Q: The target is a bacterial DUF2281 domain-containing protein, and the binder is an 80-residue minibinder.
Target sequence: MSADQIIEDIKHLPREEQSRVVQFAVELARTRQATPERLAQIATEMLATTDASEKKRLEAELTSGFFGD
Starting binder sequence: SKDELAVLAAKILAILLVGNYEDVEVTENDDGTVTIKAADGTTITVDFEEKKITKKDPNGNTTTRRLTEPAVDYLRKALQ

In silico complex, binder last:
């Protein structure tokens, strides 16, 4: 099941049900936003890791946390 | 310690915006912003009120990026 299929289904929901989906999306976004403490933790791990692949992954996560999408 | 936290934050910003964290210098400016100078002469200025970072490379090219609220909170604690 793809996101495009889900979005198309959402478009056909009654307004009340669309509001529930929006509320869930807002709550999901809030739970995914890094806290300052989480950013500090990621930063520390990124500097400490010697694995180039892990370092690059952590760098991308920090970039998203600092500047958003 | 406070100084260690500031150096850590400065290194992180240098990595993310410059790609090199060697020999960073941190300066608190009179207007409450903080400037980080990287080894290649690039400067990164953090504006806590406007919630943005301005990068200026040695050639004078300037770029500005907005910070998320958690990033501002982290940087304020580490750099101020």
Both the structures and the binding outcomes discussed here are computational estimates derived from predicted interfaces; none has been measured in a laboratory. The first step makes four edits to the binder, L13Y/L16A/L17Q/L67I. What do they do?

A: Together they are expected to reduce affinity, so the starting design remains the best design so far. Three of the positions, L13, L16 and L17, lie on the binder's first helix, and L67 is in a loop. Before the step, L16 rests against the target's L62 and F66. The much smaller A16 only grazes the target's T63. Y13 still reaches the target's F66, and both Q17 and I67 stay against its F67. Elsewhere, the binder's L8 loses its contact with the target's L47. Lost greasy surface at position 16 is a plausible reason, but the four edits came together and none can be blamed alone.

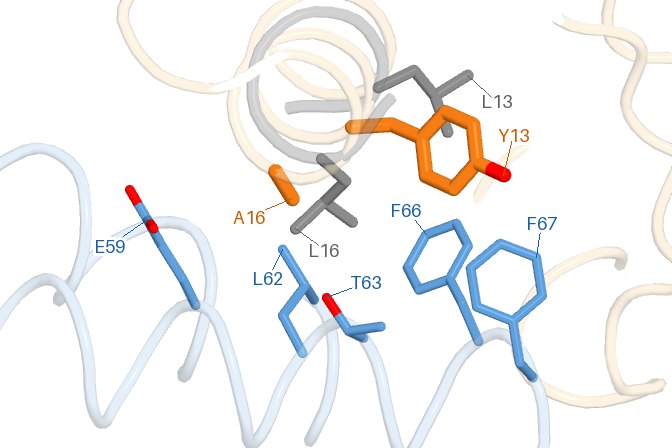
Close-up of L16A and L13Y, with the old side chains gray, the new ones orange and the target's residues, including L62, T63 and F66, blue. In every panel, a dashed line is a polar contact in that particular model; the text counts only contacts that most of the models share.

Q: The next step is a single edit, Y21D, in a binder loop. What changes when a large aromatic residue becomes a small acidic one?

A: Y21D is expected to enhance affinity, and it is carried forward into the best design so far. The contacts say little about why. Y21 has no lasting contact with the target, and D21 makes only a marginal one with the target's L47. The benefit may not come from a direct contact at all. The safest reading is that this loop position does not need an aromatic side chain.

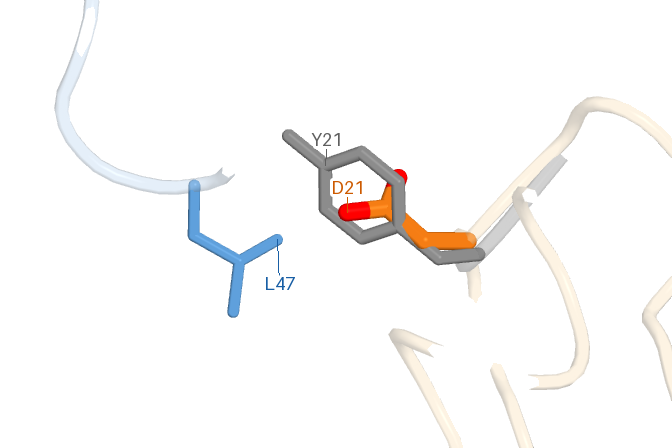
Close-up of Y21D beside the target's L47.

Q: Now four edits are made to that design: I15Y/R65Y/D73M/L75W. I15 is on the first helix, R65 on the last strand, and D73 and L75 on the second helix. How does the set fare?

A: It is expected to reduce affinity greatly, and none of it is kept. I15 sits against the target's M46 and E59. Y15 keeps M46 but exchanges E59 for the target's L47 and K55. The other three replacements hold their old partners: Y65 touches the target's F67, M73 its P36 and W75 its F66. The damage shows in the neighbours, as the binder's I12 loses the target's L62 and its L13 loses F66. Perhaps the larger aromatic side chains crowd a closely fitted surface, though the step cannot say which edit matters most.

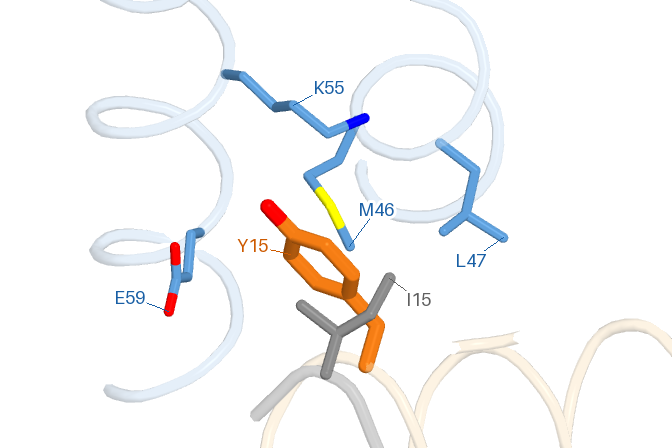
Close-up of I15Y with the target's M46, L47, K55 and E59.

Q: Tyrosine is tried at position 15 again, in different company: I15Y/D21N/A71V/L75D. Is the result any different?

A: No, this set too is expected to reduce affinity sharply, and the best design so far is unchanged. In that design, I15 touches the target's M46 and E59, D21 lies at the edge near L47, and both A71 and L75 of the second helix rest on F66. For the variant, the prediction settles on no dependable placement, so its new contacts cannot be read. One likely contributor is L75D, which would point a charged group at the aromatic F66. With four edits at once, that remains an inference.

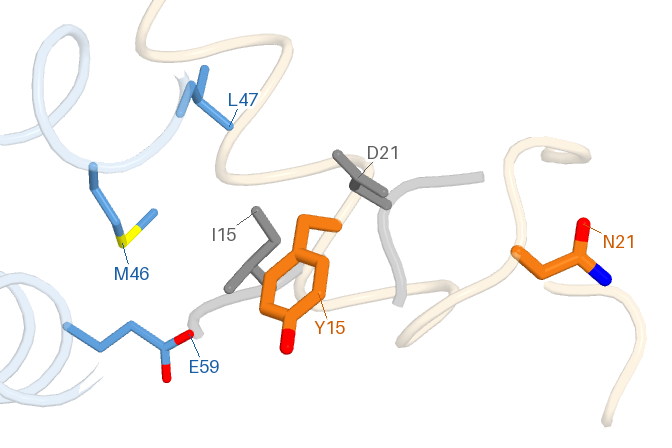
Close-up of I15Y and D21N near the target's M46, L47 and E59, with the variant laid onto the earlier design's pose.

Q: The next step is L8V/R65M/T68A/Y74W. It trims one leucine, removes a charge, removes a hydroxyl and enlarges an aromatic. What follows?

A: A large drop in affinity is expected, and the edits are dropped. On the first helix, L8 sits against the target's L47, while the shorter V8 hardly reaches it. M65 keeps the contact with the target's F67. W74 keeps P36, A40 and F66 and adds A43, so a larger contact list does not rescue the set. The clearest loss is in the loop. The side chain of T68 hydrogen-bonds to the target's backbone at G65 and F66, and also touches F66 and F67. A68 keeps only the hydrogen bond between its own backbone and that of F66. Losing the threonine hydroxyl probably hurts, although its share cannot be separated from the rest.

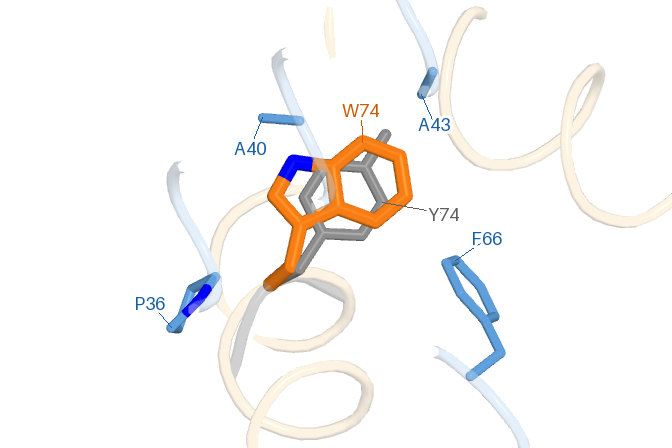
Close-up of Y74W with the target's P36, A40, A43 and F66.

Q: Next come I12Y/L13Y/A71L/K77R, with two tyrosines side by side on the first helix and two edits on the second. What is the outcome?

A: The set is expected to reduce affinity by a wide margin, and it is not adopted. Before the step, I12 nestles among the target's A43, L47 and L62, while L13 and A71 both meet F66. K77 makes only slight contact with the target's E37. The variant has no reliable modelled position, so nothing can be said about what the new residues touch. Three of the four edits add bulk at positions facing the target, which may be more than the surface can take.

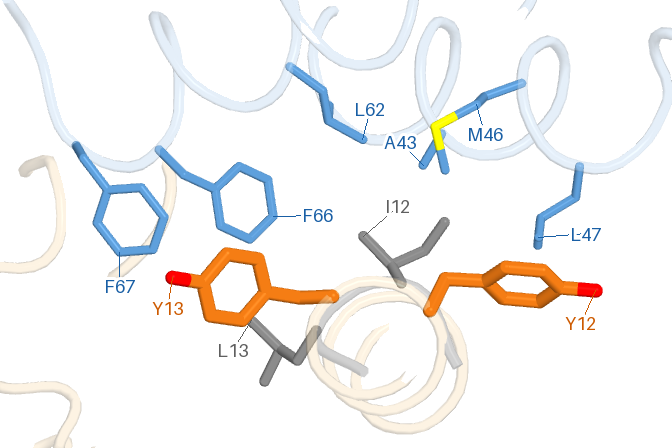
Close-up of I12Y and L13Y near the target's A43, L47, L62 and F66, with the variant laid onto the earlier design's pose.

Q: Position 12 is then tested alone, with I12K. Can a long, charged side chain work there?

A: Not according to the prediction: I12K is expected to reduce affinity greatly, and isoleucine stays. This time the variant's contacts can be read. K12 still touches the target's A43 and L47 and gains a hydrogen bond to T44, but it loses L62. Nearby, the binder's I15 picks up L47 while its L75 lets go of F66. Because this is a lone edit, the loss belongs to it. The likely reason is that a positive charge is costly among greasy neighbours, and one hydrogen bond does not repay it.

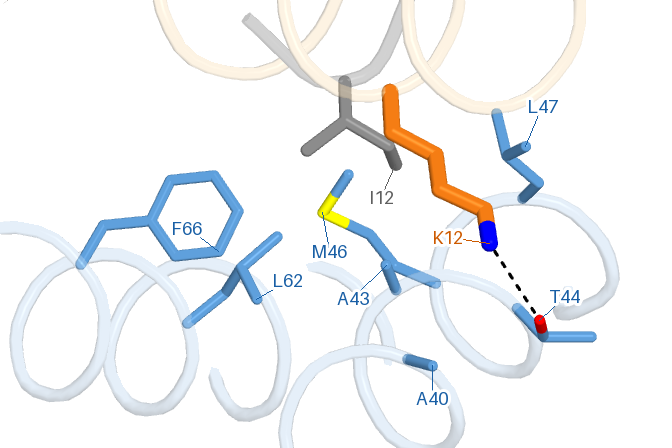
Close-up of I12K with the target's A43, T44, L47 and L62.

Q: Another single edit follows: R66P, on the binder's last strand. Does replacing a charged residue with proline matter?

A: Hardly: R66P is expected to leave affinity about where it was, and it is not carried forward. Both R66 and P66 have only faint contact with the target's F66 and F67. The binder's L16 gains a contact with E59, without a visible benefit. A position so lightly engaged probably has little say in binding, which would fit the flat result.

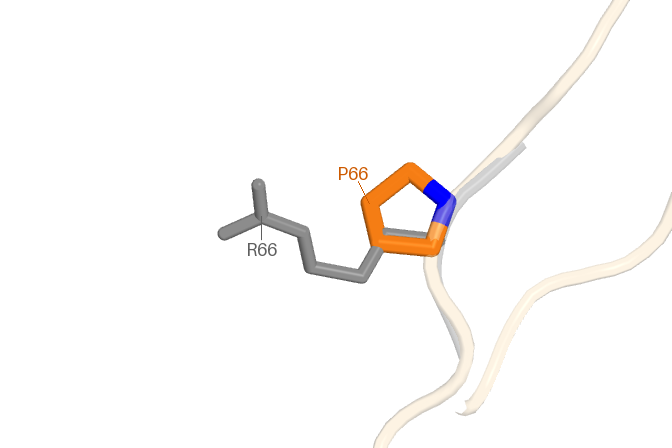
Close-up of R66P, where no target residue is close enough to be drawn.

Q: Now L16F/I53T/R66E/Y74H, spread over the first helix, two strands and the second helix. How does this combination do?

A: It is expected to reduce affinity severely, so the best design so far stands. That design has L16 against the target's L62 and F66, I53 against F67, and Y74 spanning P36, A40 and F66. R66 is again only marginal. The variant's placement is too uncertain to supply new contacts. I53T would swap a greasy side chain for a smaller polar one facing an aromatic ring, a plausible weakness, but the step does not isolate it.

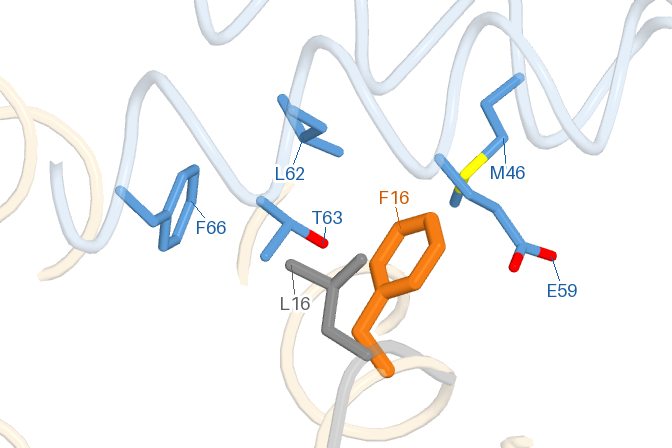
Close-up of L16F near the target's M46, E59, L62 and F66, with the variant laid onto the earlier design's pose.

Q: The next set is I12D/L17F/I53R/L75S. It puts an acid at position 12, where lysine was tried earlier. What happens?

A: Affinity is again expected to fall steeply, and all four edits are left behind. I12 contacts the target's A43, L47 and L62, L17 and I53 both lie on F67, and L75 rests on F66. No trustworthy arrangement emerges for the variant. Placing a charge at position 12 is a reasonable suspect, since I12K alone is also predicted to be harmful. The other three edits may contribute as well.

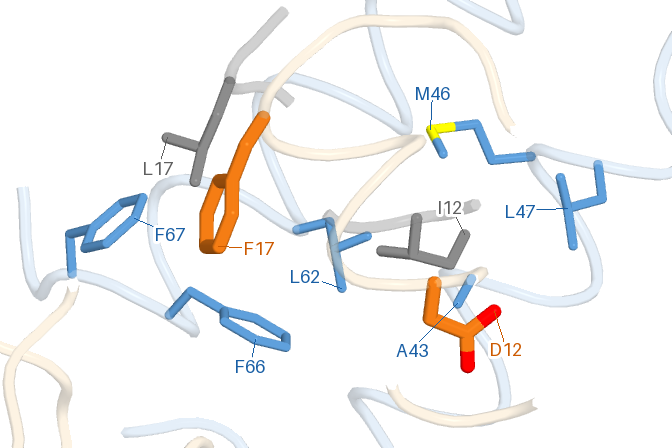
Close-up of I12D and L17F near the target's A43, L47, L62, F66 and F67.

Q: Attention moves to the far end of the binder with R65K/L67R/P70E/A71G. Does that region tolerate the edits?

A: Not as a group, since they are expected to reduce affinity strongly, and the earlier residues remain. R65 and L67 both sit against the target's F67, P70 touches A34, T35 and P36, and A71 meets F66. The prediction gives the variant no firm position, so the replacements' contacts are unknown. L67R would set a charge where a greasy leucine meets an aromatic ring, which may account for part of the loss.

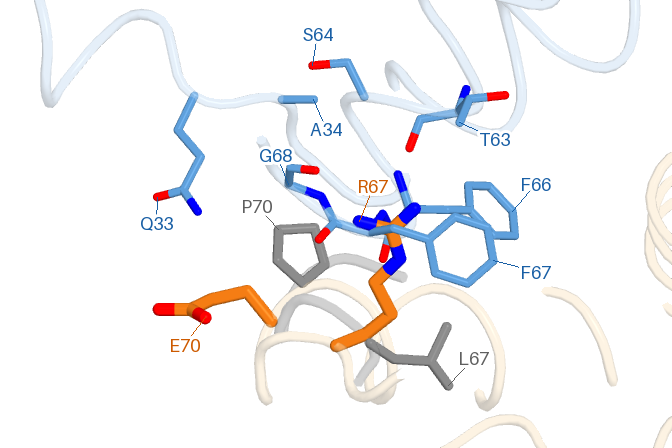
Close-up of P70E and L67R near the target's Q33, A34, F66 and F67, with the variant laid onto the earlier design's pose.

Q: Next is I15V/R66Y/T68D/D73A. Two edits simply shorten side chains, one adds an aromatic and one puts an acid in place of T68. What is the verdict?

A: This set is expected to reduce affinity heavily, and the best design so far does not change. In it, I15 touches the target's M46 and E59, D73 touches P36, and T68 makes its hydrogen bonds to G65 and F66. The variant cannot be placed with any assurance. A charged aspartate may be a poor stand-in for the neutral threonine at position 68. The step does not show that I15V is harmful, because it never stands alone here.

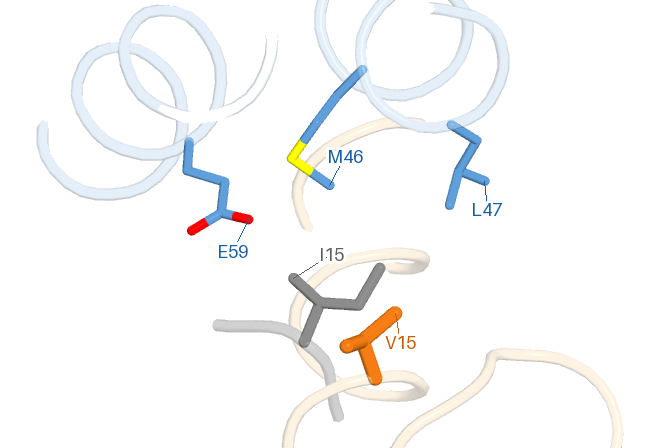
Close-up of I15V near the target's M46, L47 and E59, with the variant laid onto the earlier design's pose.

Q: L67F is then tried by itself in the binder's loop. Would an aromatic residue suit a position that faces the target's F67?

A: L67F is expected to reduce affinity greatly, so leucine is retained. The contacts do not account for it: F67 of the binder still touches F67 of the target, and the binder's I12 even gains F66. Phenylalanine's larger size may strain the fit in a way the contact list misses. As a single edit, it does show that more greasy surface is not automatically better.

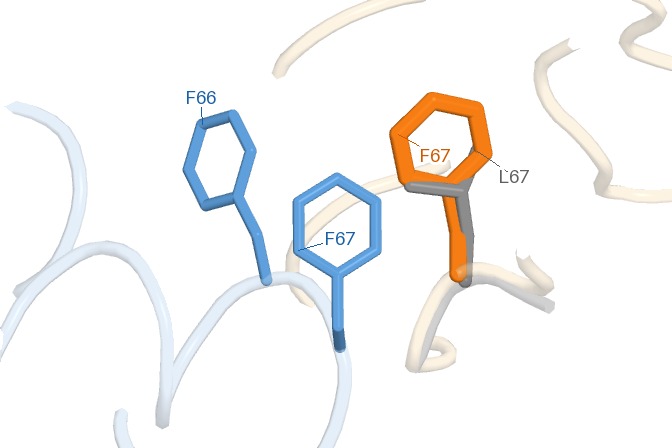
Close-up of L67F with the target's F66 and F67.

Q: The next set is L16N/D21V/P70Y/Y74L. What do these four do together?

A: They are expected to reduce affinity by a large amount, and none is kept. L16 lies on the target's L62 and F66, P70 on A34, T35 and P36, and Y74 on P36, A40 and F66. D21 is at the margin, near L47. The variant's pose is not dependable enough to read. L16N would place a polar side chain among greasy ones, a likely handicap, though three other edits share the result.

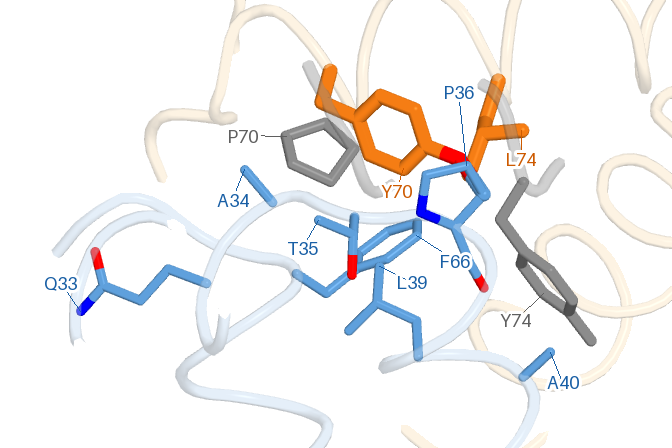
Close-up of P70Y and Y74L near the target's A34, T35, P36, A40 and F66.

Q: Now L8F/I12T/R66P/Y74F. This enlarges position 8, shrinks position 12, brings proline back at 66 and removes the hydroxyl from Y74. How does it turn out?

A: The set is expected to enhance affinity, and all four edits enter the best design so far. F8 reaches the target's A43, T44 and L47, where L8 touched only L47. T12 keeps A43 but gives up L47 and L62. F74 retains all of Y74's partners, P36, A40 and F66, so the hydroxyl is not needed for those contacts. The binder's K11 gains L47 and its L16 gains E59. Broader aromatic contact from F8 may offset what T12 gives up. R66P alone made almost no difference, so the gain probably lies among the other edits or in their combination.

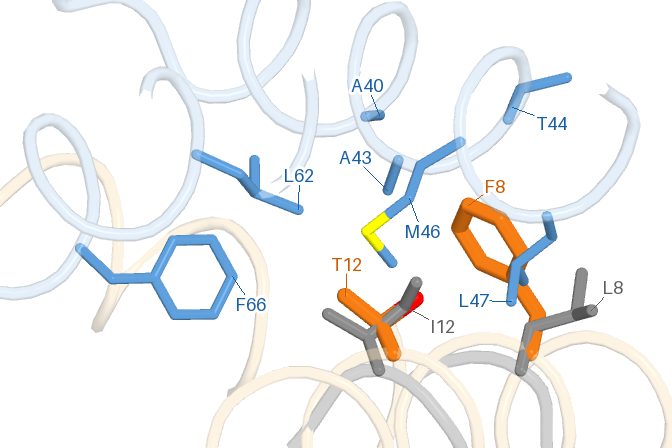
Close-up of I12T and L8F with the target's A43, T44, L47 and L62.

Q: From that design, the next step is I15V/D73I/A78H/L79M. Valine returns at position 15, with three edits on the second helix. What now?

A: This combination is expected to enhance affinity further, and it becomes the best design so far. V15 keeps both of I15's partners, the target's M46 and E59. I73 stays on P36, as D73 did. H78 only skims A40, and neither L79 nor M79 has a lasting contact. Among the neighbours, the binder's L16 gains M46 and its F74 gains L39. A greasy isoleucine may suit P36 better than a charged aspartate, but the four edits are not separated.

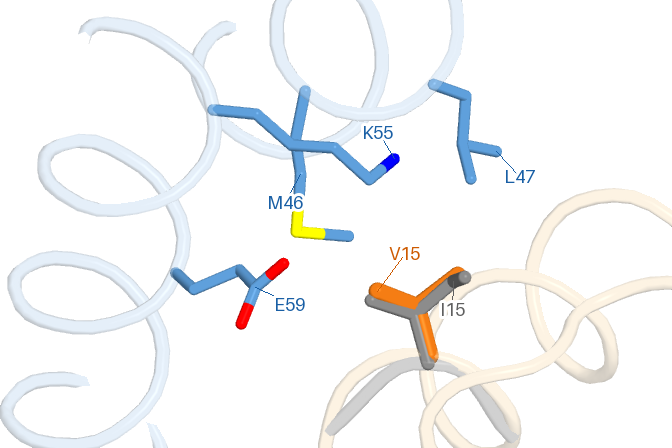
Close-up of I15V with the target's M46, L47, K55 and E59.

Q: L16E is tried alone. By now L16 touches the target's M46, E59, L62 and F66. Can glutamate take its place?

A: It is expected to reduce affinity drastically, and L16 stays. E16 loses all four partners and touches only the target's T63. The neighbours rearrange too: the binder's F8 trades T44 for M46, T12 trades A43 for L62, K11 loses L47, and L5 gains A43. A negative charge is probably unwelcome in this mostly greasy patch. The edit stands alone, so the predicted loss is its own.

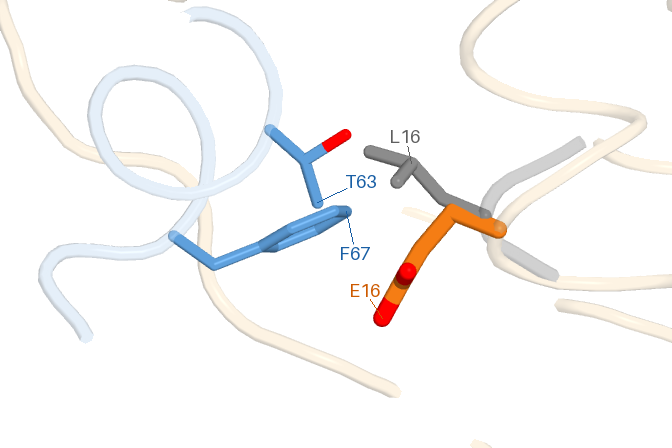
Close-up of L16E with the target's T63 and F67, with the old binder laid onto the new pose.

Q: The next step is K11T/R65S/L67K/I73P. It touches the first helix, the last strand, the loop and the second helix. What is expected?

A: The set is expected to reduce affinity greatly, and it is not carried forward. In the best design so far, K11 contacts the target's L47, and R65 touches F67 while forming a salt bridge with D69. L67 also rests on F67, and I73 on P36. The variant's position is unresolved, so its contacts stay unknown. R65S would remove the positive charge that pairs with D69, one plausible cost among several.

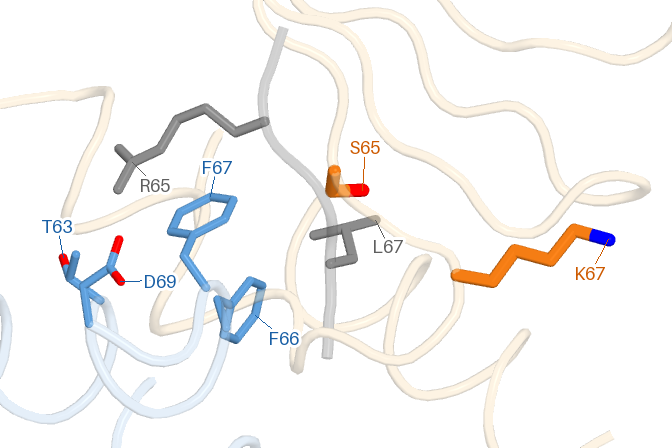
Close-up of R65S and L67K near the target's F66, F67 and D69, with the variant laid onto the earlier design's pose.

Q: That was the last step. Which design ends up as the best overall?

A: It is the one reached with I15V/D73I/A78H/L79M, which also carries Y21D and L8F/I12T/R66P/Y74F. Compared with the starting design, it is expected to enhance affinity greatly.
Final binder sequence: SKDELAVFAAKTLAVLLVGNDEDVEVTENDDGTVTIKAADGTTITVDFEEKKITKKDPNGNTTTRPLTEPAVIFLRKHMQ

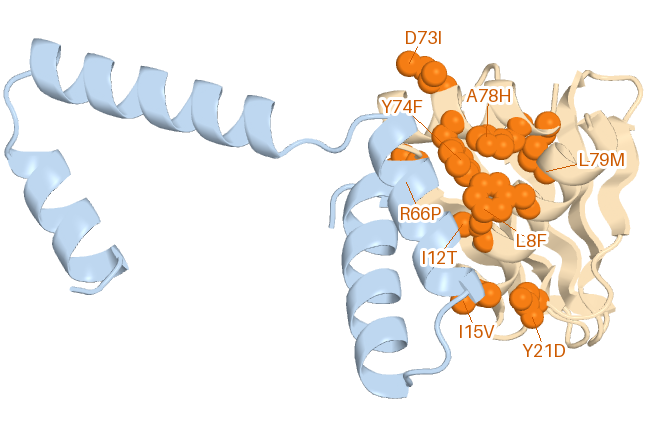
The whole final complex, with the target pale blue, the binder pale orange and the side chains that differ from the start shown as orange spheres.

Q: What does this target want from a binder?

A: The predictions favor a mostly greasy surface built from two binder helices and the loop before the second. On the first helix, position 16 needs leucine: L16E alone is predicted to be very damaging, and alanine, phenylalanine and asparagine all appear in losing sets. Position 12 should avoid a positive charge, while a small threonine is acceptable in the right company. Phenylalanine at 8 and valine at 15 also belong to favored sets, whereas tyrosine at 15 appears only in poor ones.

The target's F66 and F67 are the central landmarks. Leucine at 67 is favored, and L67F alone is predicted to be harmful. T68 is worth keeping for its hydrogen bonds, though its replacements were never tested alone. R65 offers a salt bridge to the target's D69. On the second helix, the predictions favor keeping P70, A71 and L75, with phenylalanine at 74 and isoleucine at 73 near the target's P36, but the evidence for each comes from grouped edits.

What to avoid is charge in the greasy patch and extra bulk where the fit is already close. Edge positions such as 66 are more forgiving of proline, and position 21 does better with aspartate than with tyrosine, for reasons the contacts leave open.